Changing a nanobody against a molybdopterin synthase sulfur carrier subunit

The target, a molybdopterin synthase sulfur carrier subunit from Planctomycetota: MSDVRNIVRVQLFAAARDIAGREVVELEIVRPTEIATLRKQLLEMVPGLQPLANALLWAVNNEYVRDDRVVGPSDAVACFPPVSGG

The starting nanobody: QVQLQESGGGLVQPGGSLRLSCAASGFTVSSTIVGWFRQAPGKEREFVAASLEVGDWTNYADSVKGRFTISTDNAKNTVYLQMNSLNSGDTAVYYCAAPKTVALYYSRPGSYAYWGQGTQVTVSS

Modelled complex:
């Protein structure tokens, strides 16, 4: 039985949500983990995102971050491509 | 408290160049989308360009693509808009803007909560 405290919930928006077919992907971690590692886990879980991989932006607690940002289960993590809207 | 201040506007001849600055306080420009907009008299505010340094990402409106370039000086917490090959259609008040959190729709003014006062750019014939 996995510990729910070891889960990072990644909120998906725009094309990332549409491709994954869901608004949230839960990624299991064993320690505080870099976004680079979560990106790899996400692409393994949702291979359809591979064509967007280089375009995906990551935000943690409402701040855009680079791949070396470390996150844990209490962080609000979001992932999406840039969207013009107009 | 978040503040943005544009500078660098002025009067320039067609074909000339200007560099606008957007000095920011209260947030770090490298981790925030910064948008540039402009408004000519009697027209609605229109998207010019946007950037996000941590994402190595920029986008330009078609009307300015190839002529305008965004750059960032992180030490000064400042974003620049280099405007080249200016023509009369570029005459407007230019604004920089930042969202409260993230800007899902970067070309929409409504995605931005904080705005500078604007700087006038006039291209005379």

The site combined the target's strand residues Leu57 and Phe80, a loop from Asn62 to Arg66, nearby Phe13, and the C-terminal tail. The binder's CDR1 and CDR2 gathered around target Tyr64, while CDR3 reached Phe80 and followed the tail from Pro82 to Gly85. Residues are numbered sequentially along each chain, and every change was made in the binder. All structures and outcomes were computed, and none was confirmed by experiment.

The first round combined D56N and Y106V, and the calculation disfavored the pair. Binder Asp56 had no steady partner, but Tyr106 had lain against target Pro82, Val83 and Ser84. The variant could not be placed reliably. A short valine may have covered too little of the tail, though either change could have been responsible.

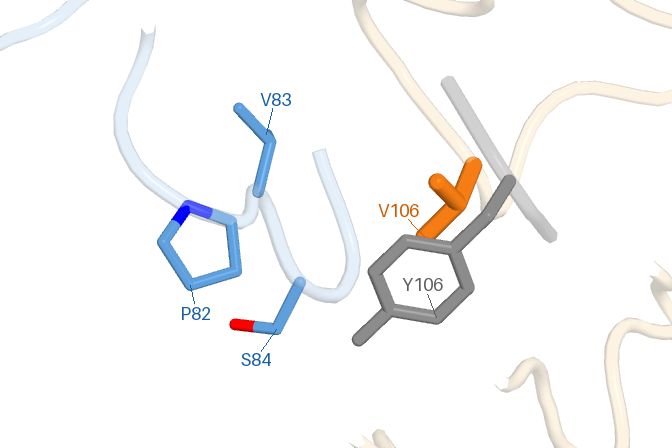
Y106V beside target Pro82, Val83 and Ser84, with the old side chain gray, the new one orange and target residues blue. Only one of the repeated predictions is pictured each time, with dashes for its possible hydrogen bonds; a bond that most other predictions lack is treated as absent in the text.

D56Y, tried alone, was predicted to impair binding. It replaced a small acidic CDR2 side chain with a bulky ring and left the complex uncertain. Since the aspartate had made no consistent contact, the contacts did not explain the loss.

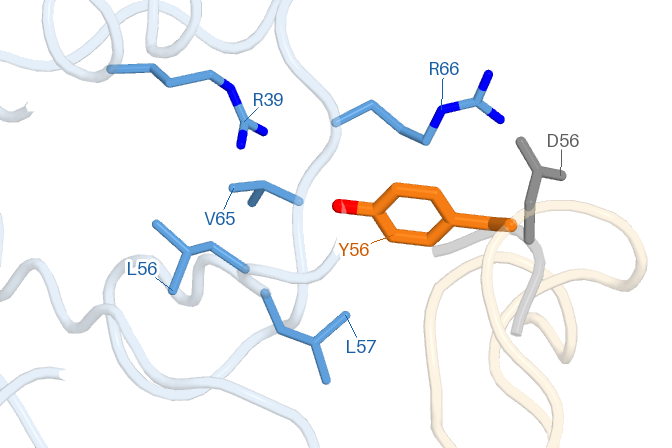
D56Y with target Arg39, Leu56, Leu57, Val65 and Arg66.

With S31A and L52S together, computed binding went down. Binder Ser31 had hydrogen-bonded to target Glu63, and binder Leu52 had rested against target Leu57 and Tyr64. Alanine lacks the hydroxyl and serine offers little hydrophobic surface, so either loss might account for the result. No dependable pose emerged.

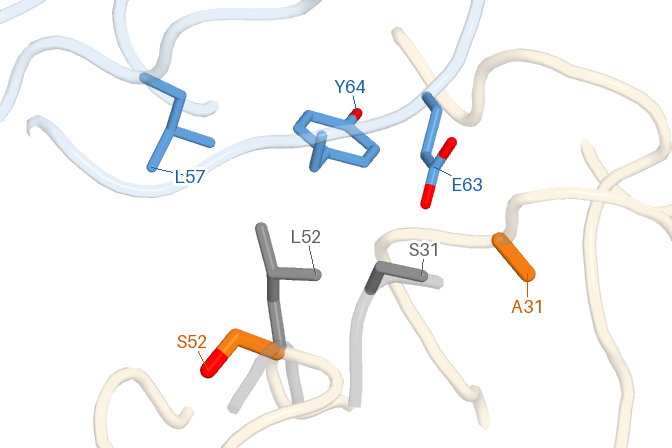
S31A and L52S laid onto the earlier design's pose, with target Leu57, Glu63 and Tyr64.

The pairing of V54F and L104I was less likely to bind, by the model. Binder Val54 had fitted against target Tyr64, Val65 and Arg66, while Leu104 in CDR3 had met target Phe13 and Phe80. Both replacements were hydrophobic, suggesting a problem of size or shape, but the uncertain structure could not show where.

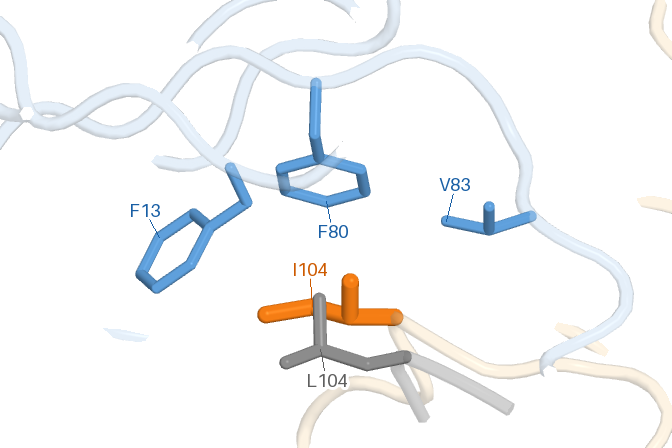
L104I with target Phe13, Phe80 and Val83.

Next came R108P, which was predicted to improve binding. Binder Arg108 had hydrogen-bonded to the backbone of target Gly85, whereas proline only grazed that residue. Elsewhere, binder Asp56 gained a salt bridge to target Arg66, and binder Ile33 and Trp57 reached target Val83, while some contacts with target Leu57, Glu63 and Pro82 faded. The gain may have come from this resettling. The variant became the current lead.

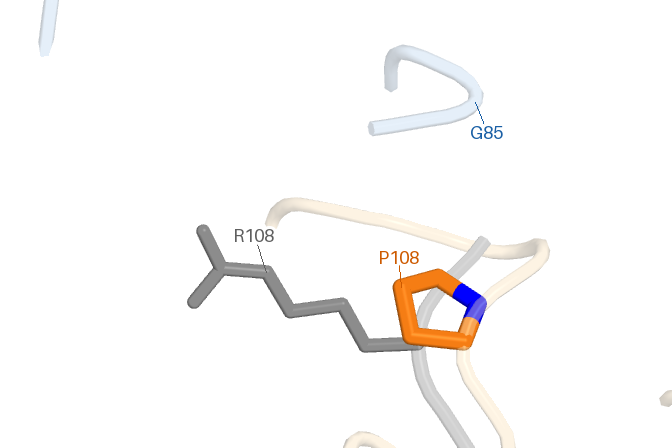
R108P beside target Gly85.

On this lead, L104I left computed binding essentially unchanged and was not kept. Leucine had touched target Ala14 and Phe80, with a backbone hydrogen bond to Ser84. Isoleucine met Phe13, Phe80 and Val83 and bonded to the Val83 backbone instead. Other contacts came and went, but this hydrophobic patch apparently accepted either isomer.

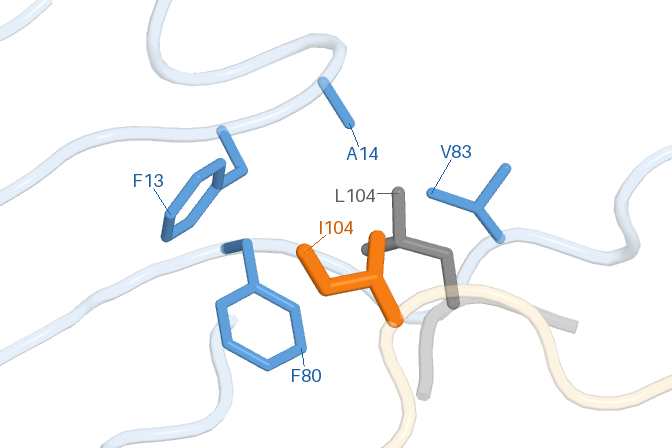
L104I among target Phe13, Ala14, Phe80 and Val83.

The calculation favored L52V. In the current lead, leucine had touched only target Tyr64, while the shorter valine met both Leu57 and Tyr64. Binder Glu53 took over the salt bridge to target Arg66 from Asp56, binder Val102 reached target Ala59, and binder Trp57 shifted from target Val83 to Pro82. A compact side chain probably let CDR2 seat better. This design became the lead, carrying L52V and R108P.

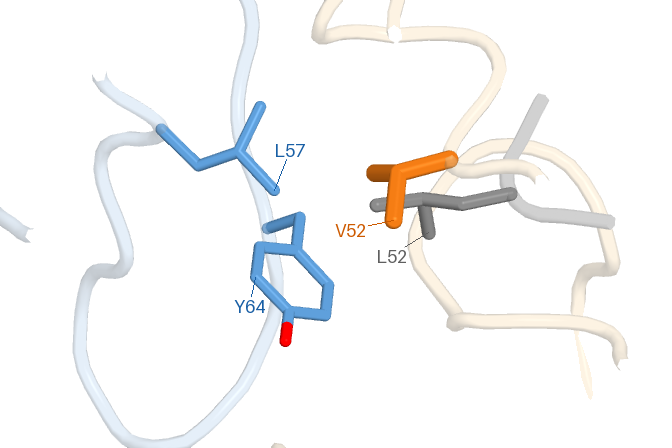
L52V with target Leu57 and Tyr64.

V102N sent computed binding sharply down. Binder Val102 had nestled among target Ala59, Asn62, Glu63, Tyr64 and Phe80, and with asparagine no reliable complex was found. Burying an amide is costly unless it finds hydrogen-bond partners, which this pocket may not have supplied.

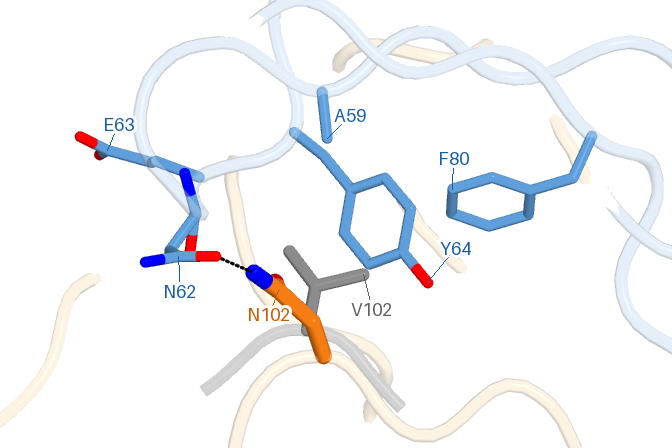
V102N with target Ala59, Asn62, Glu63, Tyr64 and Phe80.

A round combining V52A and A103G was strongly disfavored by the calculation, and its pose was unresolved. Alanine offered less surface than valine to target Leu57 and Tyr64. Glycine may have loosened CDR3 where the backbone of binder Ala103 had hydrogen-bonded to Tyr64. The two effects could not be separated.

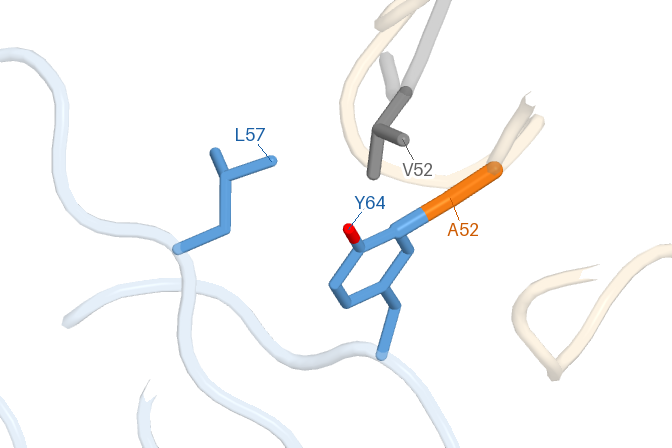
V52A beside target Leu57 and Tyr64.

V54S made the nanobody much less likely to bind, by the model. Valine's methyl groups had sat against target Tyr64, Val65 and Arg66, and the serine variant had no trustworthy placement. A smaller, polar side chain presumably left that surface poorly covered.

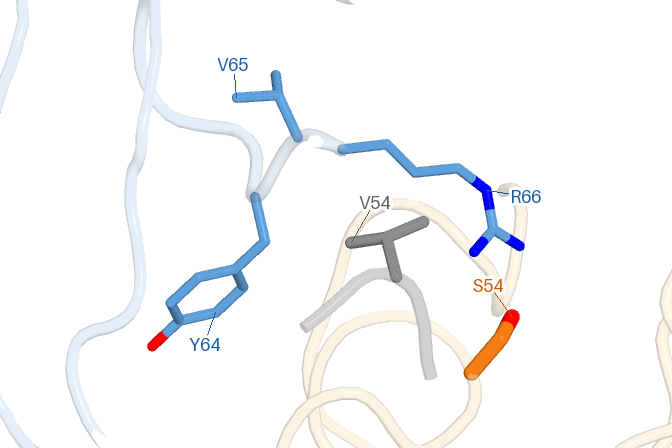
V54S laid onto the earlier design's pose, with target Tyr64, Val65 and Arg66.

The reversal P108R made no appreciable difference to predicted binding, so proline stayed. Arginine recovered its hydrogen bond to the target Gly85 backbone, while binder Val102 lost touch with target Ala59 and Glu63. Proline's earlier advantage thus seemed to depend on the surrounding sequence.

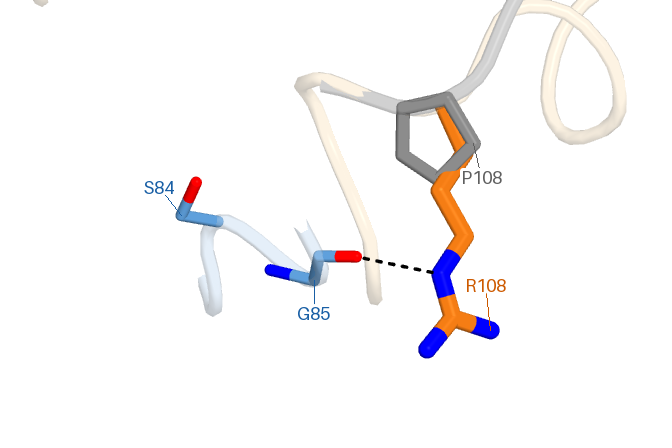
P108R with target Ser84 and Gly85.

V52F was predicted to impair binding severely. Phenylalanine still touched target Leu57 and Tyr64, but binder Val54 lost Tyr64 and Val65, and binder Ser31 lost its backbone hydrogen bond to Tyr64. The ring probably wedged its neighbors away, and a new contact between binder Leu104 and target Phe13 did not compensate.

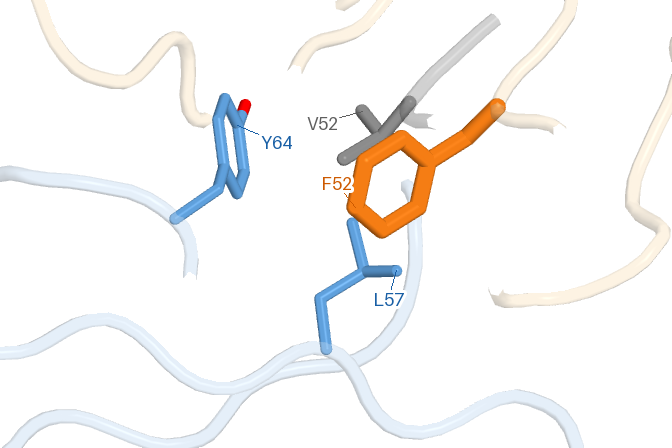
V52F against target Leu57 and Tyr64.

When S31Y and A103I were made together, computed binding went up. Both positions kept their backbone hydrogen bonds to target Tyr64, and position 31 lost its contact with target Glu63. Nothing in these contacts explained the gain or assigned it to one change. Both joined L52V and R108P in the current lead.

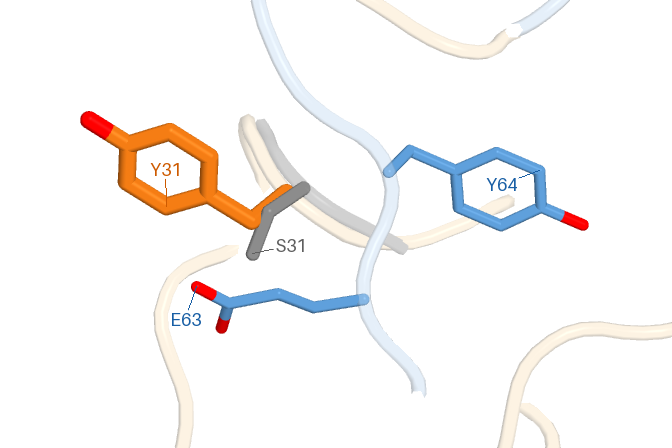
S31Y with target Glu63 and Tyr64.

The calculation heavily disfavored I33W. Binder Ile33 in CDR1 had leaned against target Tyr64, and the tryptophan variant could not be positioned with confidence. Its double ring was probably too large for a spot that several binder residues already crowded.

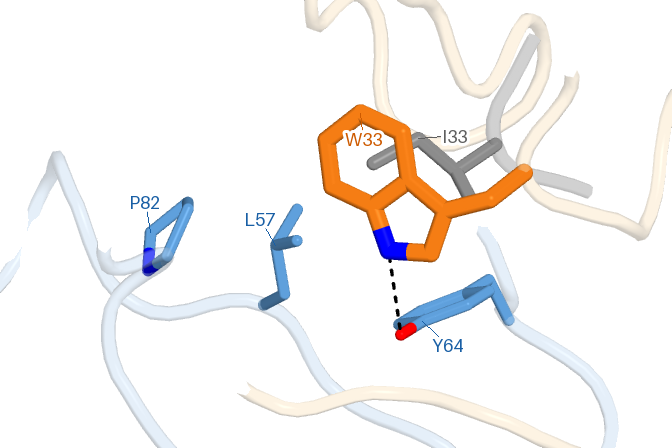
I33W with target Leu57, Tyr64 and Pro82.

V54F and L104I were then repeated on the current lead, and computed binding fell steeply. Isoleucine preserved leucine's contacts with target Phe13, Phe80 and Val83. Phenylalanine, however, touched only target Arg66, giving up Tyr64 and Val65, and the salt bridge from binder Glu53 disappeared. Because L104I alone had been neutral on an earlier lead, the bulk at position 54 was the likelier cause.

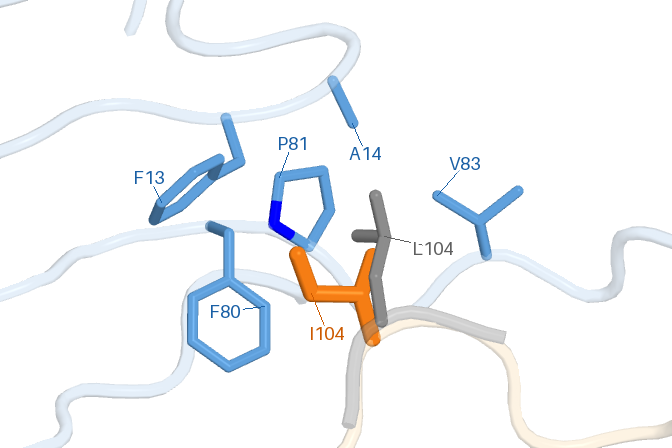
L104I with target Phe13, Ala14, Phe80, Pro81 and Val83.

S107G was neither favored nor disfavored by the calculation, and the lead stood. Binder Ser107 had hydrogen-bonded to target Ser84 and Gly86, whereas glycine retained just the backbone pairing with Ser84. The serine side chain apparently added little, perhaps because water competes well for exposed hydrogen bonds.

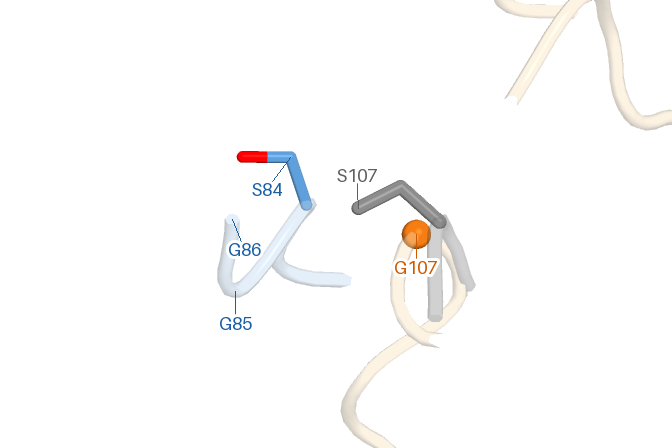
S107G beside target Ser84, Gly85 and Gly86.

With Y31S and Y105F, the design was about as likely to bind, by the model, and was not adopted. Serine restored a hydrogen bond to target Glu63, and phenylalanine covered target Val83 and Gly85 as tyrosine had. Unless the changes offset each other, neither binder Tyr31 nor the Tyr105 hydroxyl mattered much. That hinted at Ile103 as the source of the earlier gain, though it was never tested alone.

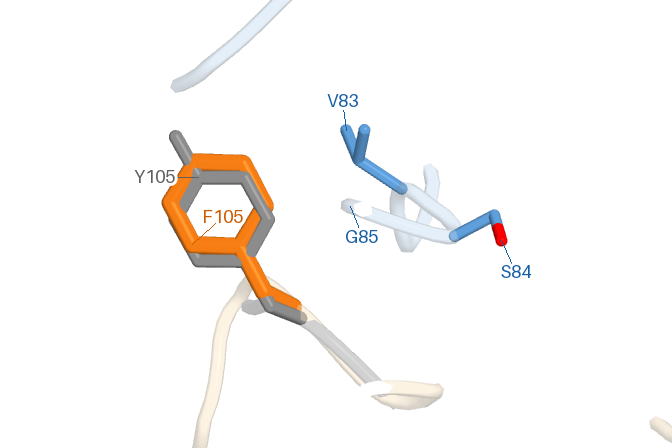
Y105F with target Val83, Ser84 and Gly85.

V54E was predicted to weaken binding greatly, and no convincing pose remained. Although target Arg66 offered a nearby positive charge, valine had also covered Tyr64 and Val65. A long, charged side chain was probably a poor substitute in that close fit.

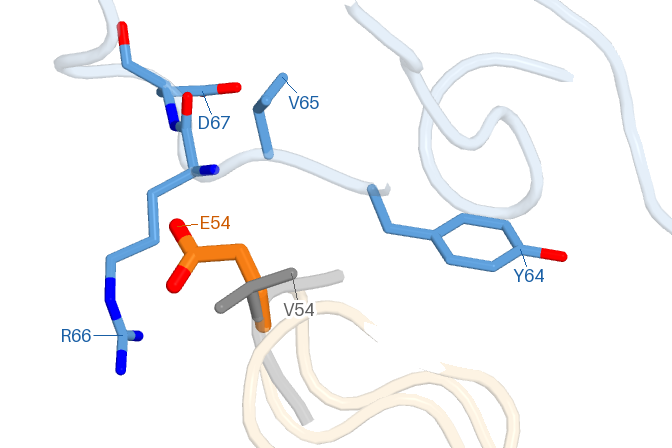
V54E laid onto the earlier design's pose, with target Tyr64, Val65, Arg66 and Asp67.

Combining V52T with G55Y was strongly disfavored by the calculation. Binder Gly55 had only brushed target Leu57, while tyrosine pressed against Leu57 and Trp58 and hydrogen-bonded to the backbones of target Trp58 and Val65. Yet binder Thr52 lost Tyr64 and scarcely reached Leu57, binder Val54 lost Val65, and binder Trp57 lost target Leu57. The new contacts seemed to come at the expense of the established CDR2 fit, though neither change was isolated.

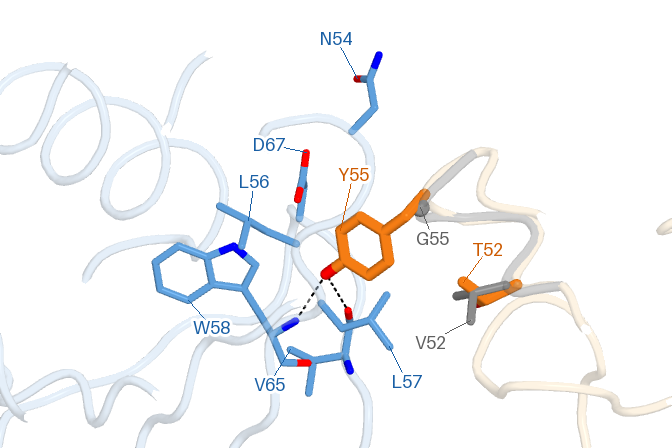
G55Y and V52T, with the old binder laid onto the new pose, beside target Asn54, Leu56, Leu57, Trp58, Val65 and Asp67.

The best design overall carried S31Y, L52V, A103I and R108P. It was far more likely to bind than the starting nanobody, by the model, and its interface was predicted with confidence.

The final sequence: QVQLQESGGGLVQPGGSLRLSCAASGFTVSYTIVGWFRQAPGKEREFVAASVEVGDWTNYADSVKGRFTISTDNAKNTVYLQMNSLNSGDTAVYYCAAPKTVILYYSPPGSYAYWGQGTQVTVSS

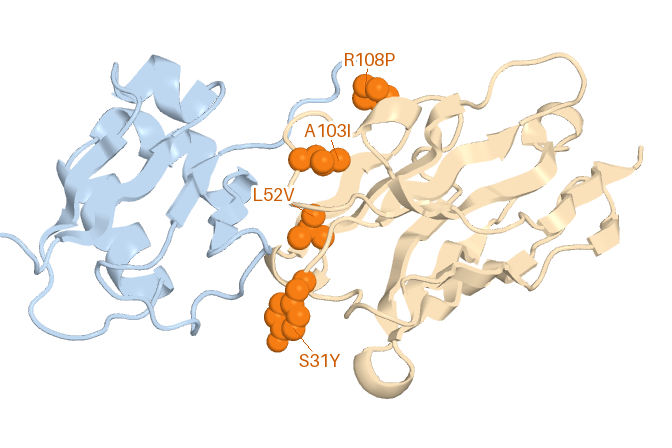
The whole final complex, with the target pale blue, the binder pale orange and the side chains that differ from the start as orange spheres.

For this target, the predictions favor compact hydrophobic side chains around target Tyr64: isoleucine at binder position 33 and valine at 52, 54 and 102. Backbone hydrogen bonds from binder positions 31 and 103 also held Tyr64, and binder Glu53 paired with target Arg66. In CDR3, leucine or isoleucine at 104 suited target Phe13 and Phe80, aromatic rings at 105 and 106 lay along the tail, and the binder backbone paired with target Val83 and Ser84. Binder positions 107 and 108, and probably 31, allowed more freedom in the final or near-final design.

The predictions argue against large rings at binder positions 33, 52, 54 and 56, and against polar or charged replacements for Val54 and Val102. More tentatively, since these came only in pairs, they discourage very small or polar residues at 52, tyrosine at 55, glycine at 103 and valine at 106. Above all, they favor preserving the close fit around Tyr64, even when a larger side chain offers new contacts.